# Reshaping a nanobody against a Halorussus DUF7344 protein

A phenylalanine on a helix near the target's C-terminus is touched by every CDR of the starting nanobody. It belongs to a DUF7344 domain-containing protein from Halorussus, whose binding site mixes helical, hydrophobic surface with charged side chains. Every structure and binding effect described here is a computational prediction, not a measurement.

Target sequence: MQNTTHSHTPTEQSLDTIFELVRNPRRRYAISVLSDRESPLSVSELAAAVARRTEDPDLDRPPATPDEVAGSLHHVHLPKMADANVVAYDAETGEVSLARADAVAPFVEAADDFQ

Starting nanobody: QVQLQESGGGLVQAGGSLRLSCAASGRTSGIILMGWYRQAPGKERELVATIFHNGRTNYADSVRGRFTIARDNAKNTVYLQMNSLNPEDTAVYYCNAFQFNRDTGDFYKYWGQGTQVTVSS

A model of the two together, with the target as the first chain:
Amino acid sequence: MQNTTHSHTPTEQSLDTIFELVRNPRRRYAISVLSDRESPLSVSELAAAVARRTEDPDLDRPPATPDEVAGSLHHVHLPKMADANVVAYDAETGEVSLARADAVAPFVEAADDFQ
Amino acid sequence: QVQLQESGGGLVQAGGSLRLSCAASGRTSGIILMGWYRQAPGKERELVATIFHNGRTNYADSVRGRFTIARDNAKNTVYLQMNSLNPEDTAVYYCNAFQFNRDTGDFYKYWGQGTQVTVSS
């Protein structure tokens, strides 16, 4: 196995970038869904799964719909995650896959373990 | 509300060893990652090593094989064993922790105040 040096060794900026990405719940849930399922997923499949994970039955307001989640994924979150090379997002096909699973999964797993 | 206290820095001859410690105290529930960074004069701070709560480790290439990060299961304390030190390892070493707070649903980052490591030739 070739030892990985540059693409797999974290830097302070790389960890800070991942940290900021995972602070947003929709990005965390999106990464978790992509980790749990075979990629790629469509944006609409991803949005539906994320919307289910963000439901809170105790709240007095309606939860975000899959269409609202898909809009925020397409316009905001997927571009941010793609710029950081966390996902690969093909806007023409609407397909999303996880690109840096080994760098981000420990953050998401740790948050899930403590919830 | 996590406080990090480093110890173990000092002056050592090239080829020597030092062991740094970082104890986390306060509301330490939810610490997911602890690690060490270093900053030499005139350089940007750089990551040295990290360890996740599940034991997974990562190392900078410049220290791989020479430094070992480990944690004490009972104490939220991490150690950095530094062997085969050379003058390029001279820096202030900072402990860092990332925490997920279940009550707020957010991540928090904490830094220690740093400990000086000086490697003389």

Numbering runs sequentially along each chain, without an antibody scheme. Substitutions are always in the binder, and each candidate is built on and compared with the current lead, initially the starting nanobody. Both chains start with a Phe107, so watch whose is meant.

## 1. G30L + F107W + Y108L

For G30L + F107W + Y108L, the model expects binding to fall. The binder's Phe107, in CDR3, rests against target Phe19, Val22, Arg23, Arg28 and Ala111, while binder Gly30 and Tyr108 only graze the target. Tryptophan may be too bulky there, but the candidate has no reliable pose to check that against.

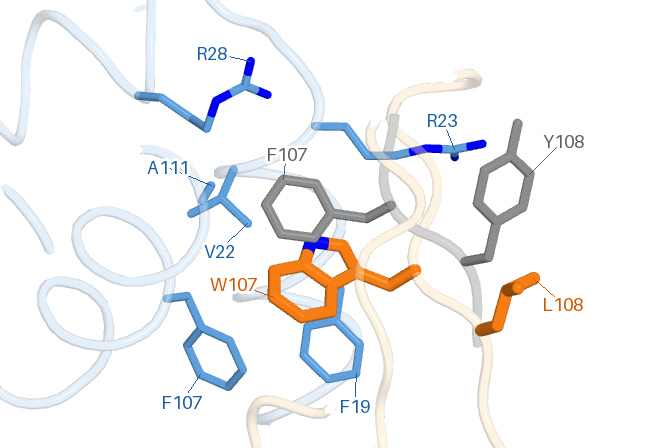
F107W and Y108L near target Phe19, Val22, Arg23 and Arg28, with old side chains gray, new ones orange and target residues blue. These views use one predicted model apiece and draw its polar contacts as dashes; the text follows the consensus of the predictions, so the two can differ.

## 2. D106E

The predicted consequence of D106E is preserved binding, and the lead stands. Binder Asp106 forms a salt bridge with target Arg23, whereas the longer glutamate finds no steady partner. Binder Arg64 also loses its hydrogen bond to target Thr9, so neither link seems essential.

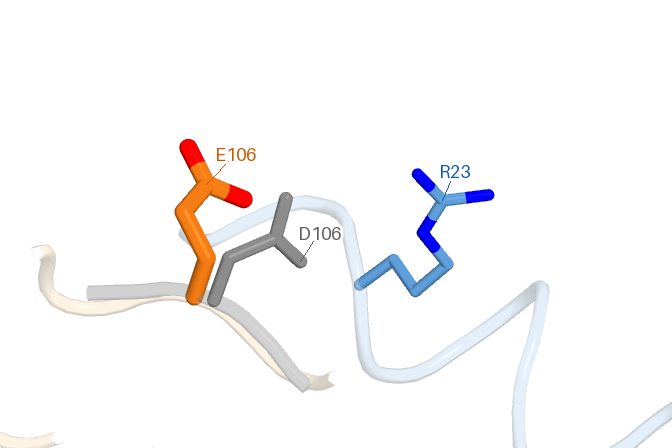
D106E beside target Arg23.

## 3. G30N + F52W + H53S + F107L

Against the current lead, G30N + F52W + H53S + F107L has a far looser predicted hold. In the lead, CDR2's Phe52 lies on target Pro106 and Phe107, and its His53 on target Phe114. Both change along with a CDR3 anchor, and without a dependable pose the damage cannot be assigned.

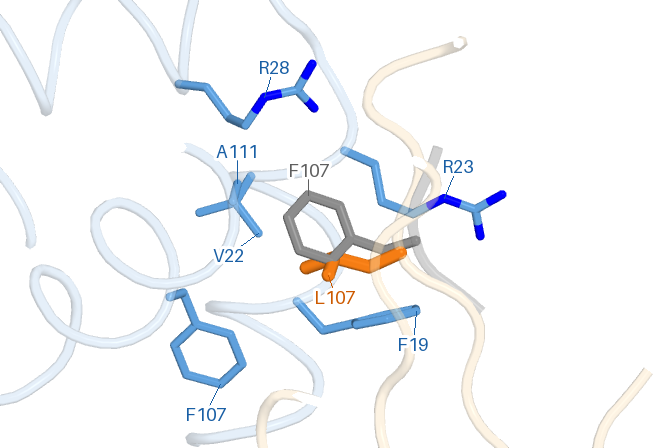
F107L laid onto the earlier pose, near target Phe19, Val22, Arg23 and Arg28.

## 4. G30L + F52I

With G30L + F52I, the binder is predicted to bind less tightly. Isoleucine replaces the flat ring covering target Pro106 and Phe107, and leucine adds bulk to CDR1 near target Phe114. Either could disturb the fit, but the model cannot place this candidate with confidence.

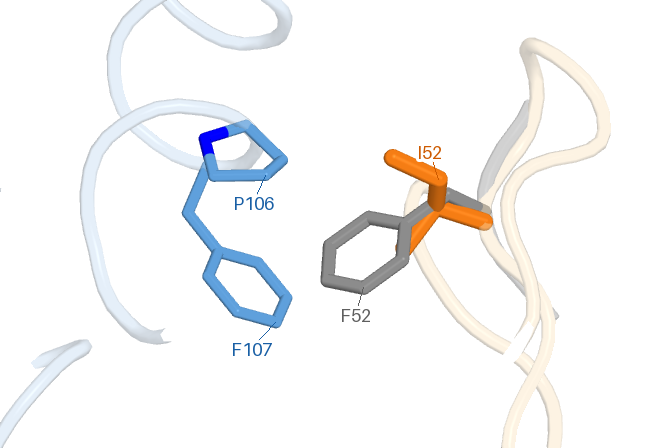
F52I beside target Pro106 and Phe107.

## 5. F98I + K109Q

F98I + K109Q comes out as likely tighter and becomes the current lead. In CDR3, Ile98 keeps the old ring's contacts with target Phe19 and Phe107 and also reaches target Leu15. Gln109 gives up the lysine's salt bridge to target Asp16 and its packing on Phe19.

The pose shifts, bringing binder Phe52 onto target Ala110 and taking framework Tyr37 and Arg45 off target Glu12. Better hydrophobic seating may outweigh the lost charge pairs, though neither substitution is tested alone.

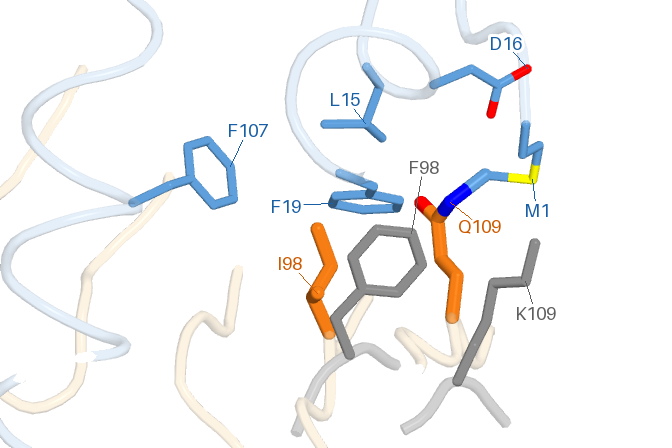
F98I and K109Q among target Leu15, Asp16, Phe19 and Phe107.

## 6. G30L + F52I + H53F + Q109Y

G30L + F52I + H53F + Q109Y is predicted to be a much poorer binder. The lead's His53 sits against target Ala110, Asp113 and Phe114, and phenylalanine would offer that aspartate no polar partner. This is only a guess, since no trustworthy pose emerges and G30L + F52I has already fared poorly.

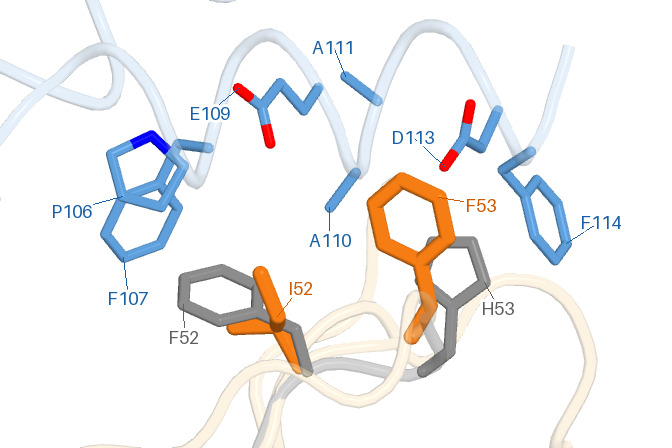
H53F and F52I laid onto the earlier pose, near target Pro106, Phe107, Ala110, Asp113 and Phe114.

## 7. L33I + N54Q + R56Y + R102A

For L33I + N54Q + R56Y + R102A, predicted binding drops. Binder Ile33 still meets target Phe107, and binder Ala102 still meets target Gln115. In CDR2, Gln54 reaches target Ala110, Tyr56 trades packing on target Pro106 for a hydrogen bond to Glu109, and Phe52 leaves Ala110. Removing arginines near an acidic surface may hurt, but the contacts give no clear cause.

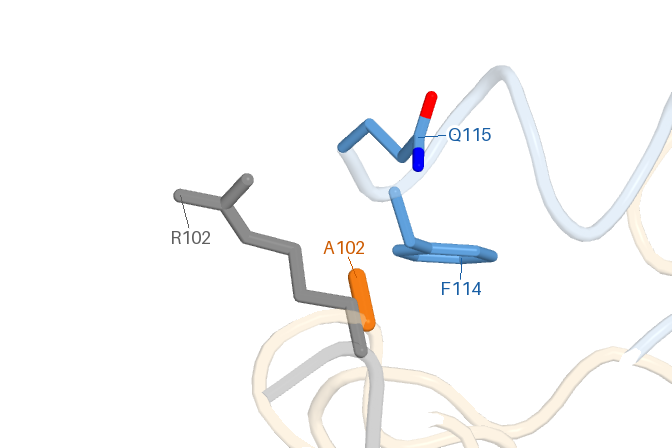
R102A beside target Phe114 and Gln115.

## 8. G30N + H53S + F107L

G30N + H53S + F107L weakens modelled binding. In a shifted pose, binder Leu107 keeps the phenylalanine's contacts with target Phe19 and Val22 and adds Arg23 and Arg28, while binder Asn30 only brushes target Phe114.

Binder Ser53 retains target Phe114 but loses Ala110 and Asp113, and its neighbours Phe52 and Arg56 come off target Phe107 and Pro106, respectively. Losses around CDR2 may outweigh the gains at Leu107.

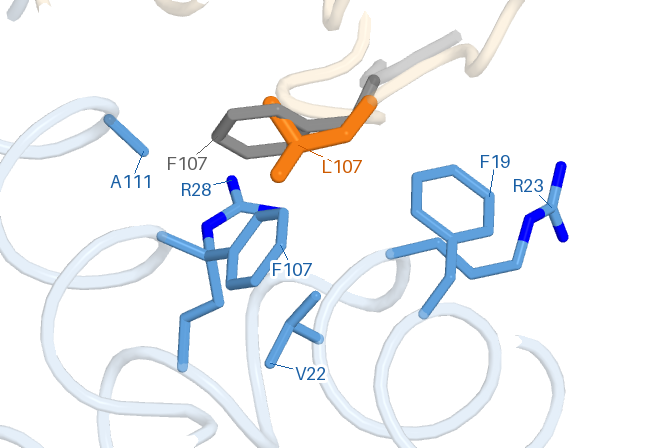
F107L near target Phe19, Val22, Arg23 and Arg28, with the old binder laid onto the new pose.

## 9. N54Y

The N54Y variant has a firmer predicted hold and takes over as the current lead. CDR2's Asn54 only skims target Glu109 and Asp113. Tyrosine packs against target Glu109 and Ala110 and hydrogen-bonds to the backbone of Pro106. This lone substitution earns the credit, probably because its ring covers the helix while its hydroxyl reaches a polar partner.

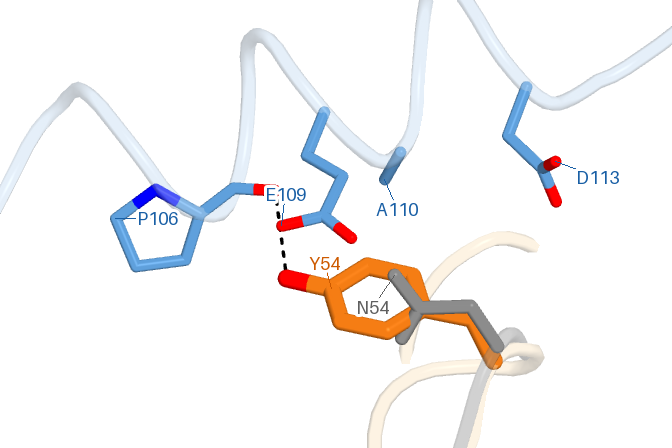
N54Y beside target Pro106, Glu109, Ala110 and Asp113.

## 10. G30N + D103G + F107L

With G30N + D103G + F107L, the binder appears tighter in the model, and all three are carried forward. Binder Asn30 now rests on target Phe114. Binder Leu107 again spans target Phe19, Val22, Arg23 and Arg28, and makes a main-chain hydrogen bond with Arg23. Binder Gly103 bonds backbone to backbone with target Asp60, where the aspartate had no steady contact.

The pose shifts, and binder Tyr54 loses its hydrogen bond. Removing a negative charge near the target's acidic loop plausibly helps. However, this candidate also differs from candidate 8 in having His53 and Tyr54, so D103G is not isolated.

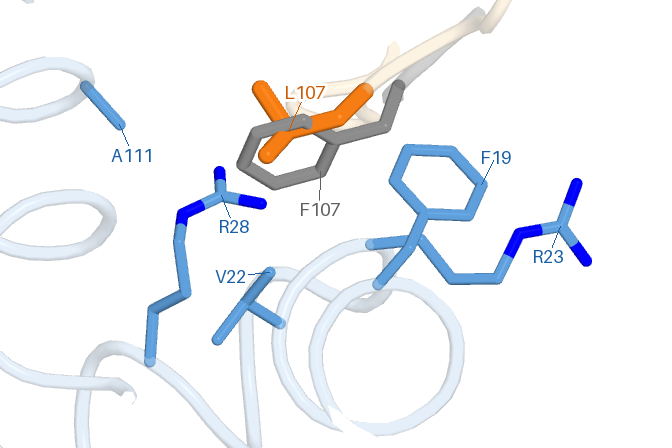
F107L near target Phe19, Val22, Arg23 and Arg28, with the old binder laid onto the new pose.

## 11. T28V + F52W + H53S + Y54S

T28V + F52W + H53S + Y54S comes out as likely far looser, with no credible pose. Binder Thr28 has no steady contact, but the lead's Phe52, His53 and Tyr54 all meet target Ala110, and His53 hydrogen-bonds to target Asp113. Enlarging the first while shrinking the others probably spoils CDR2's fit against that helix.

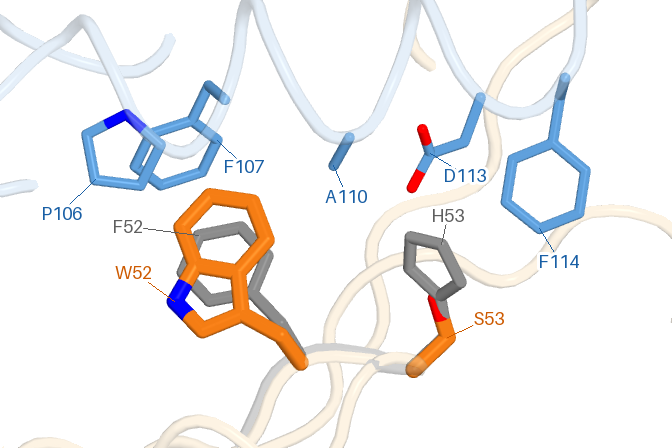
F52W and H53S laid onto the earlier pose, near target Pro106, Phe107, Ala110, Asp113 and Phe114.

## 12. Y54T + I98H + G103D

Y54T + I98H + G103D is expected to be a much poorer binder. It removes the ring from target Ala110, puts a polar histidine where isoleucine meets target Phe19, and restores an acid near target Asp60. Each is a plausible liability, but the pose is too uncertain to separate them.

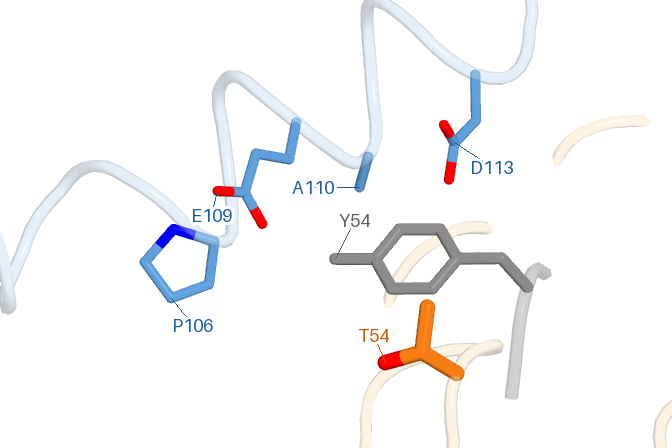
Y54T near target Pro106, Glu109, Ala110 and Asp113.

## 13. D106E

For D106E on this lead, the model expects binding to hold, and the substitution is not kept. Either acid only grazes target Arg23, Pro25 and Arg28. Binder Gly103 loses its bond to target Asp60 at no evident cost, suggesting that this bond is dispensable.

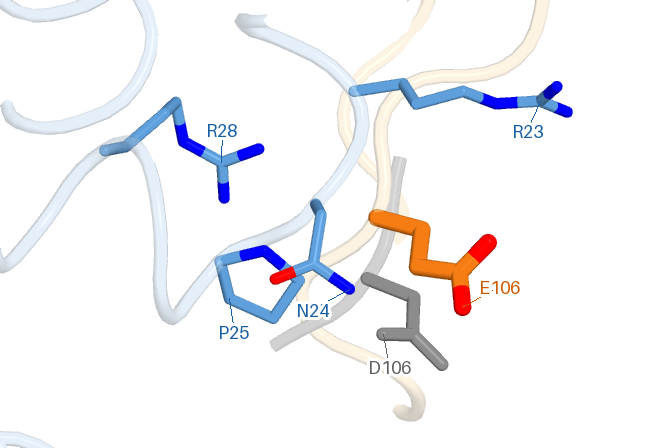
D106E beside target Arg23, Asn24, Pro25 and Arg28.

## 14. T104F

The computed consequence of T104F is weakened binding. Binder Thr104 lightly touches target Pro25 and Leu59, and phenylalanine does no better against Pro25 and Arg61. Meanwhile, binder Arg102 loses its salt bridge to target Asp58, and binder Gly103 its bond to Asp60. The ring seems to unsettle the CDR3 tip without gaining useful packing.

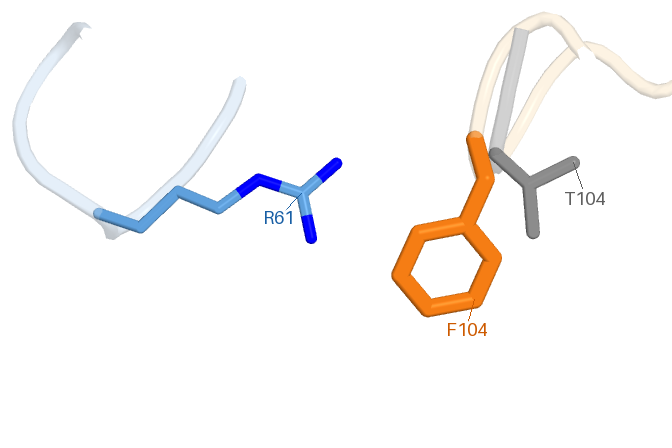
T104F beside target Arg61.

## 15. R102Y + L107S

R102Y + L107S has a far looser predicted hold than the current lead. As the pose shifts, binder Tyr102 abandons the salt bridge to target Asp58 and settles among target Val22, Arg28, Phe107, Ala110, Ala111 and Phe114. Binder Ser107 keeps only target Phe19 and loses the backbone bond to Arg23. The tyrosine's contacts look impressive, but apparently cannot make up for a lost hydrophobic anchor and a rearranged interface.

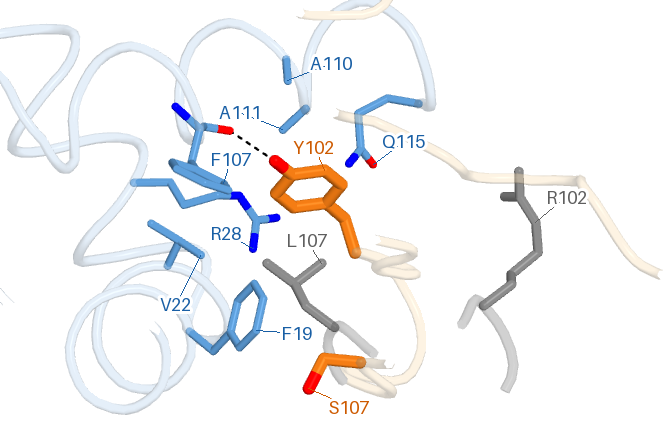
R102Y and L107S among target Phe19, Val22, Arg28, Phe107 and Ala111, with the old binder laid onto the new pose.

## 16. F52Y + F100Y + T104V + G105P

With F52Y + F100Y + T104V + G105P, the binder is predicted to bind much less tightly. Binder Tyr52 hydrogen-bonds to target Glu109 but leaves Pro106 and Phe107, and the shifted pose takes binder His53 off target Ala110 and Asp113.

In CDR3, Tyr100 keeps target Phe114 and Gln115, and Val104 meets target Pro25. Binder Pro105 touches target Arg23 but loses glycine's backbone hydrogen bond to Arg28. Proline's rigidity may distort the loop, though its share is unknown.

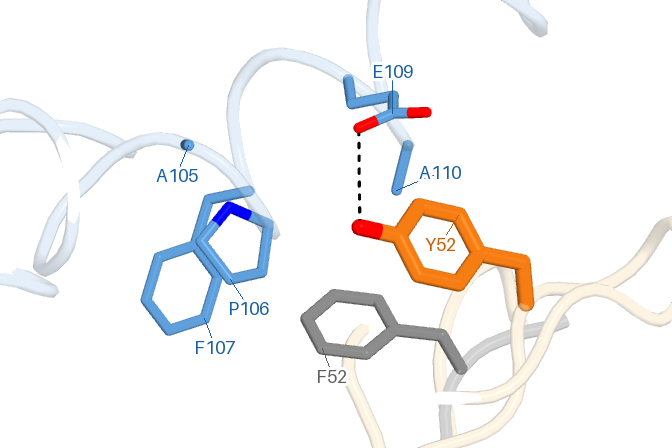
F52Y beside target Pro106, Phe107, Glu109 and Ala110.

## 17. F52T + Y54N + F100M + D106E

F52T + Y54N + F100M + D106E comes out as likely tighter and becomes the current lead. Binder Thr52 keeps only target Ala110, and binder Asn54 merely brushes target Asp113. Binder Met100 trades target Phe114 for Ala111 while keeping Gln115, and binder Glu106 stays peripheral.

In the shifted pose, CDR1's Ile32 gains target Ala111, its Leu33 gains Ala110, and framework Arg45 reaches target Leu15. Shedding rings may let the binder settle against the helix's small alanines. Tyr54's earlier benefit evidently depends on its surroundings.

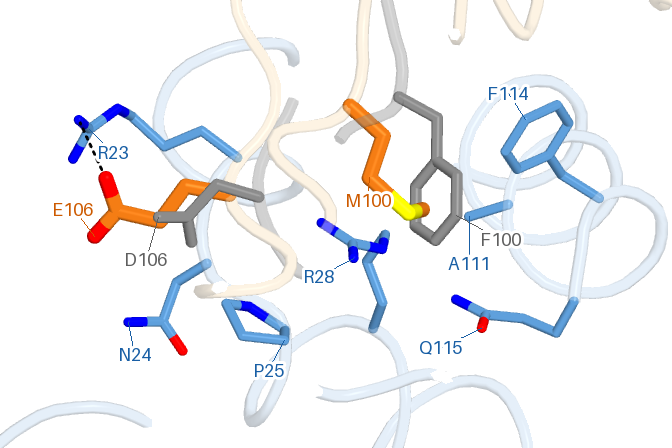
F100M and D106E with target Arg23, Pro25, Ala111, Phe114 and Gln115.

## 18. I31A + T52I

I31A + T52I is predicted to be a poorer binder. Binder Ala31 loses a faint contact with target Phe114. Binder Ile52 extends from target Ala110 to Glu109 and Asp113, while binder Arg56 loses its salt bridge to Asp113. A greasy side chain against those acids may be a poor exchange, although I31A could contribute too.

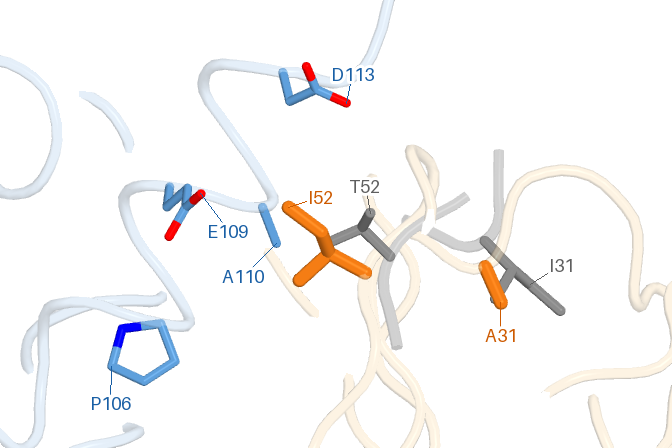
T52I and I31A, with target Pro106, Glu109, Ala110 and Asp113.

## 19. R102H

For R102H, the model expects binding to stay level, so the lead is unchanged. Binder Arg102 lies against target Phe114, whereas histidine makes no steady contact. That packing seems to contribute little in this pose.

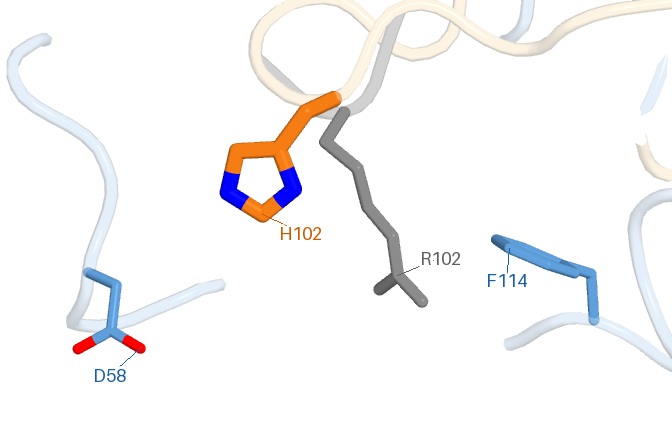
R102H near target Asp58 and Phe114.

## What this target wants from a binder

The best design overall is candidate 17, predicted to bind far better than the start, with a confidently modelled interface. Its net substitutions are G30N + F52T + F98I + F100M + D103G + D106E + F107L + K109Q.

Final nanobody: QVQLQESGGGLVQAGGSLRLSCAASGRTSNIILMGWYRQAPGKERELVATITHNGRTNYADSVRGRFTIARDNAKNTVYLQMNSLNPEDTAVYYCNAIQMNRGTGELYQYWGQGTQVTVSS

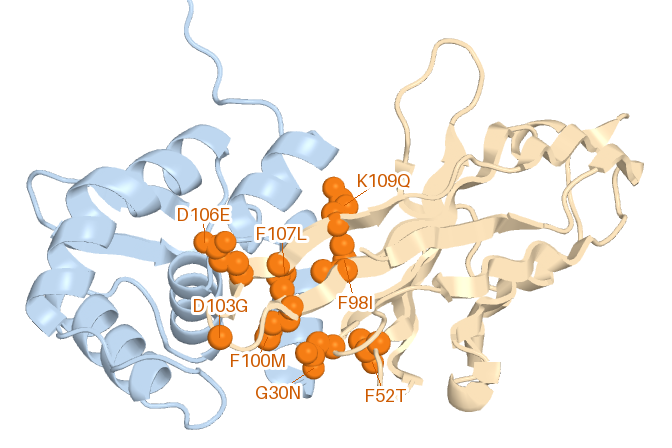
The final complex, with the target pale blue, the binder pale orange and side chains that differ from the start as orange spheres.

The predictions favor medium-sized hydrophobic side chains at the centre. Binder Ile98 meets target Phe19 and Phe107, binder Leu107 covers target Phe19, Val22, Arg23 and Arg28, and binder Met100 reaches target Ala111 and Gln115. CDR1's Ile32 and Leu33 together cover target Phe107, Ala110, Ala111 and Phe114.

Around that core, they favor a small Thr52 against target Ala110 in the final pose, binder Asn30 and His53 at target Phe114, and binder Arg56 paired with target Asp113. The favored CDR3 has glycines at 103 and 105, the latter bonding through its backbone to target Arg28. Binder position 106 takes either acid, and 102 tolerates histidine.

The predictions disfavor phenylalanine at binder position 104. On weaker evidence from combined substitutions, avoid replacing His53, and avoid leucine at 30, tryptophan or isoleucine at 52, histidine at 98, proline at 105, and serine or tryptophan at 107. Overall, they favor a close hydrophobic fit to the helices over extra bulk or keeping every salt bridge.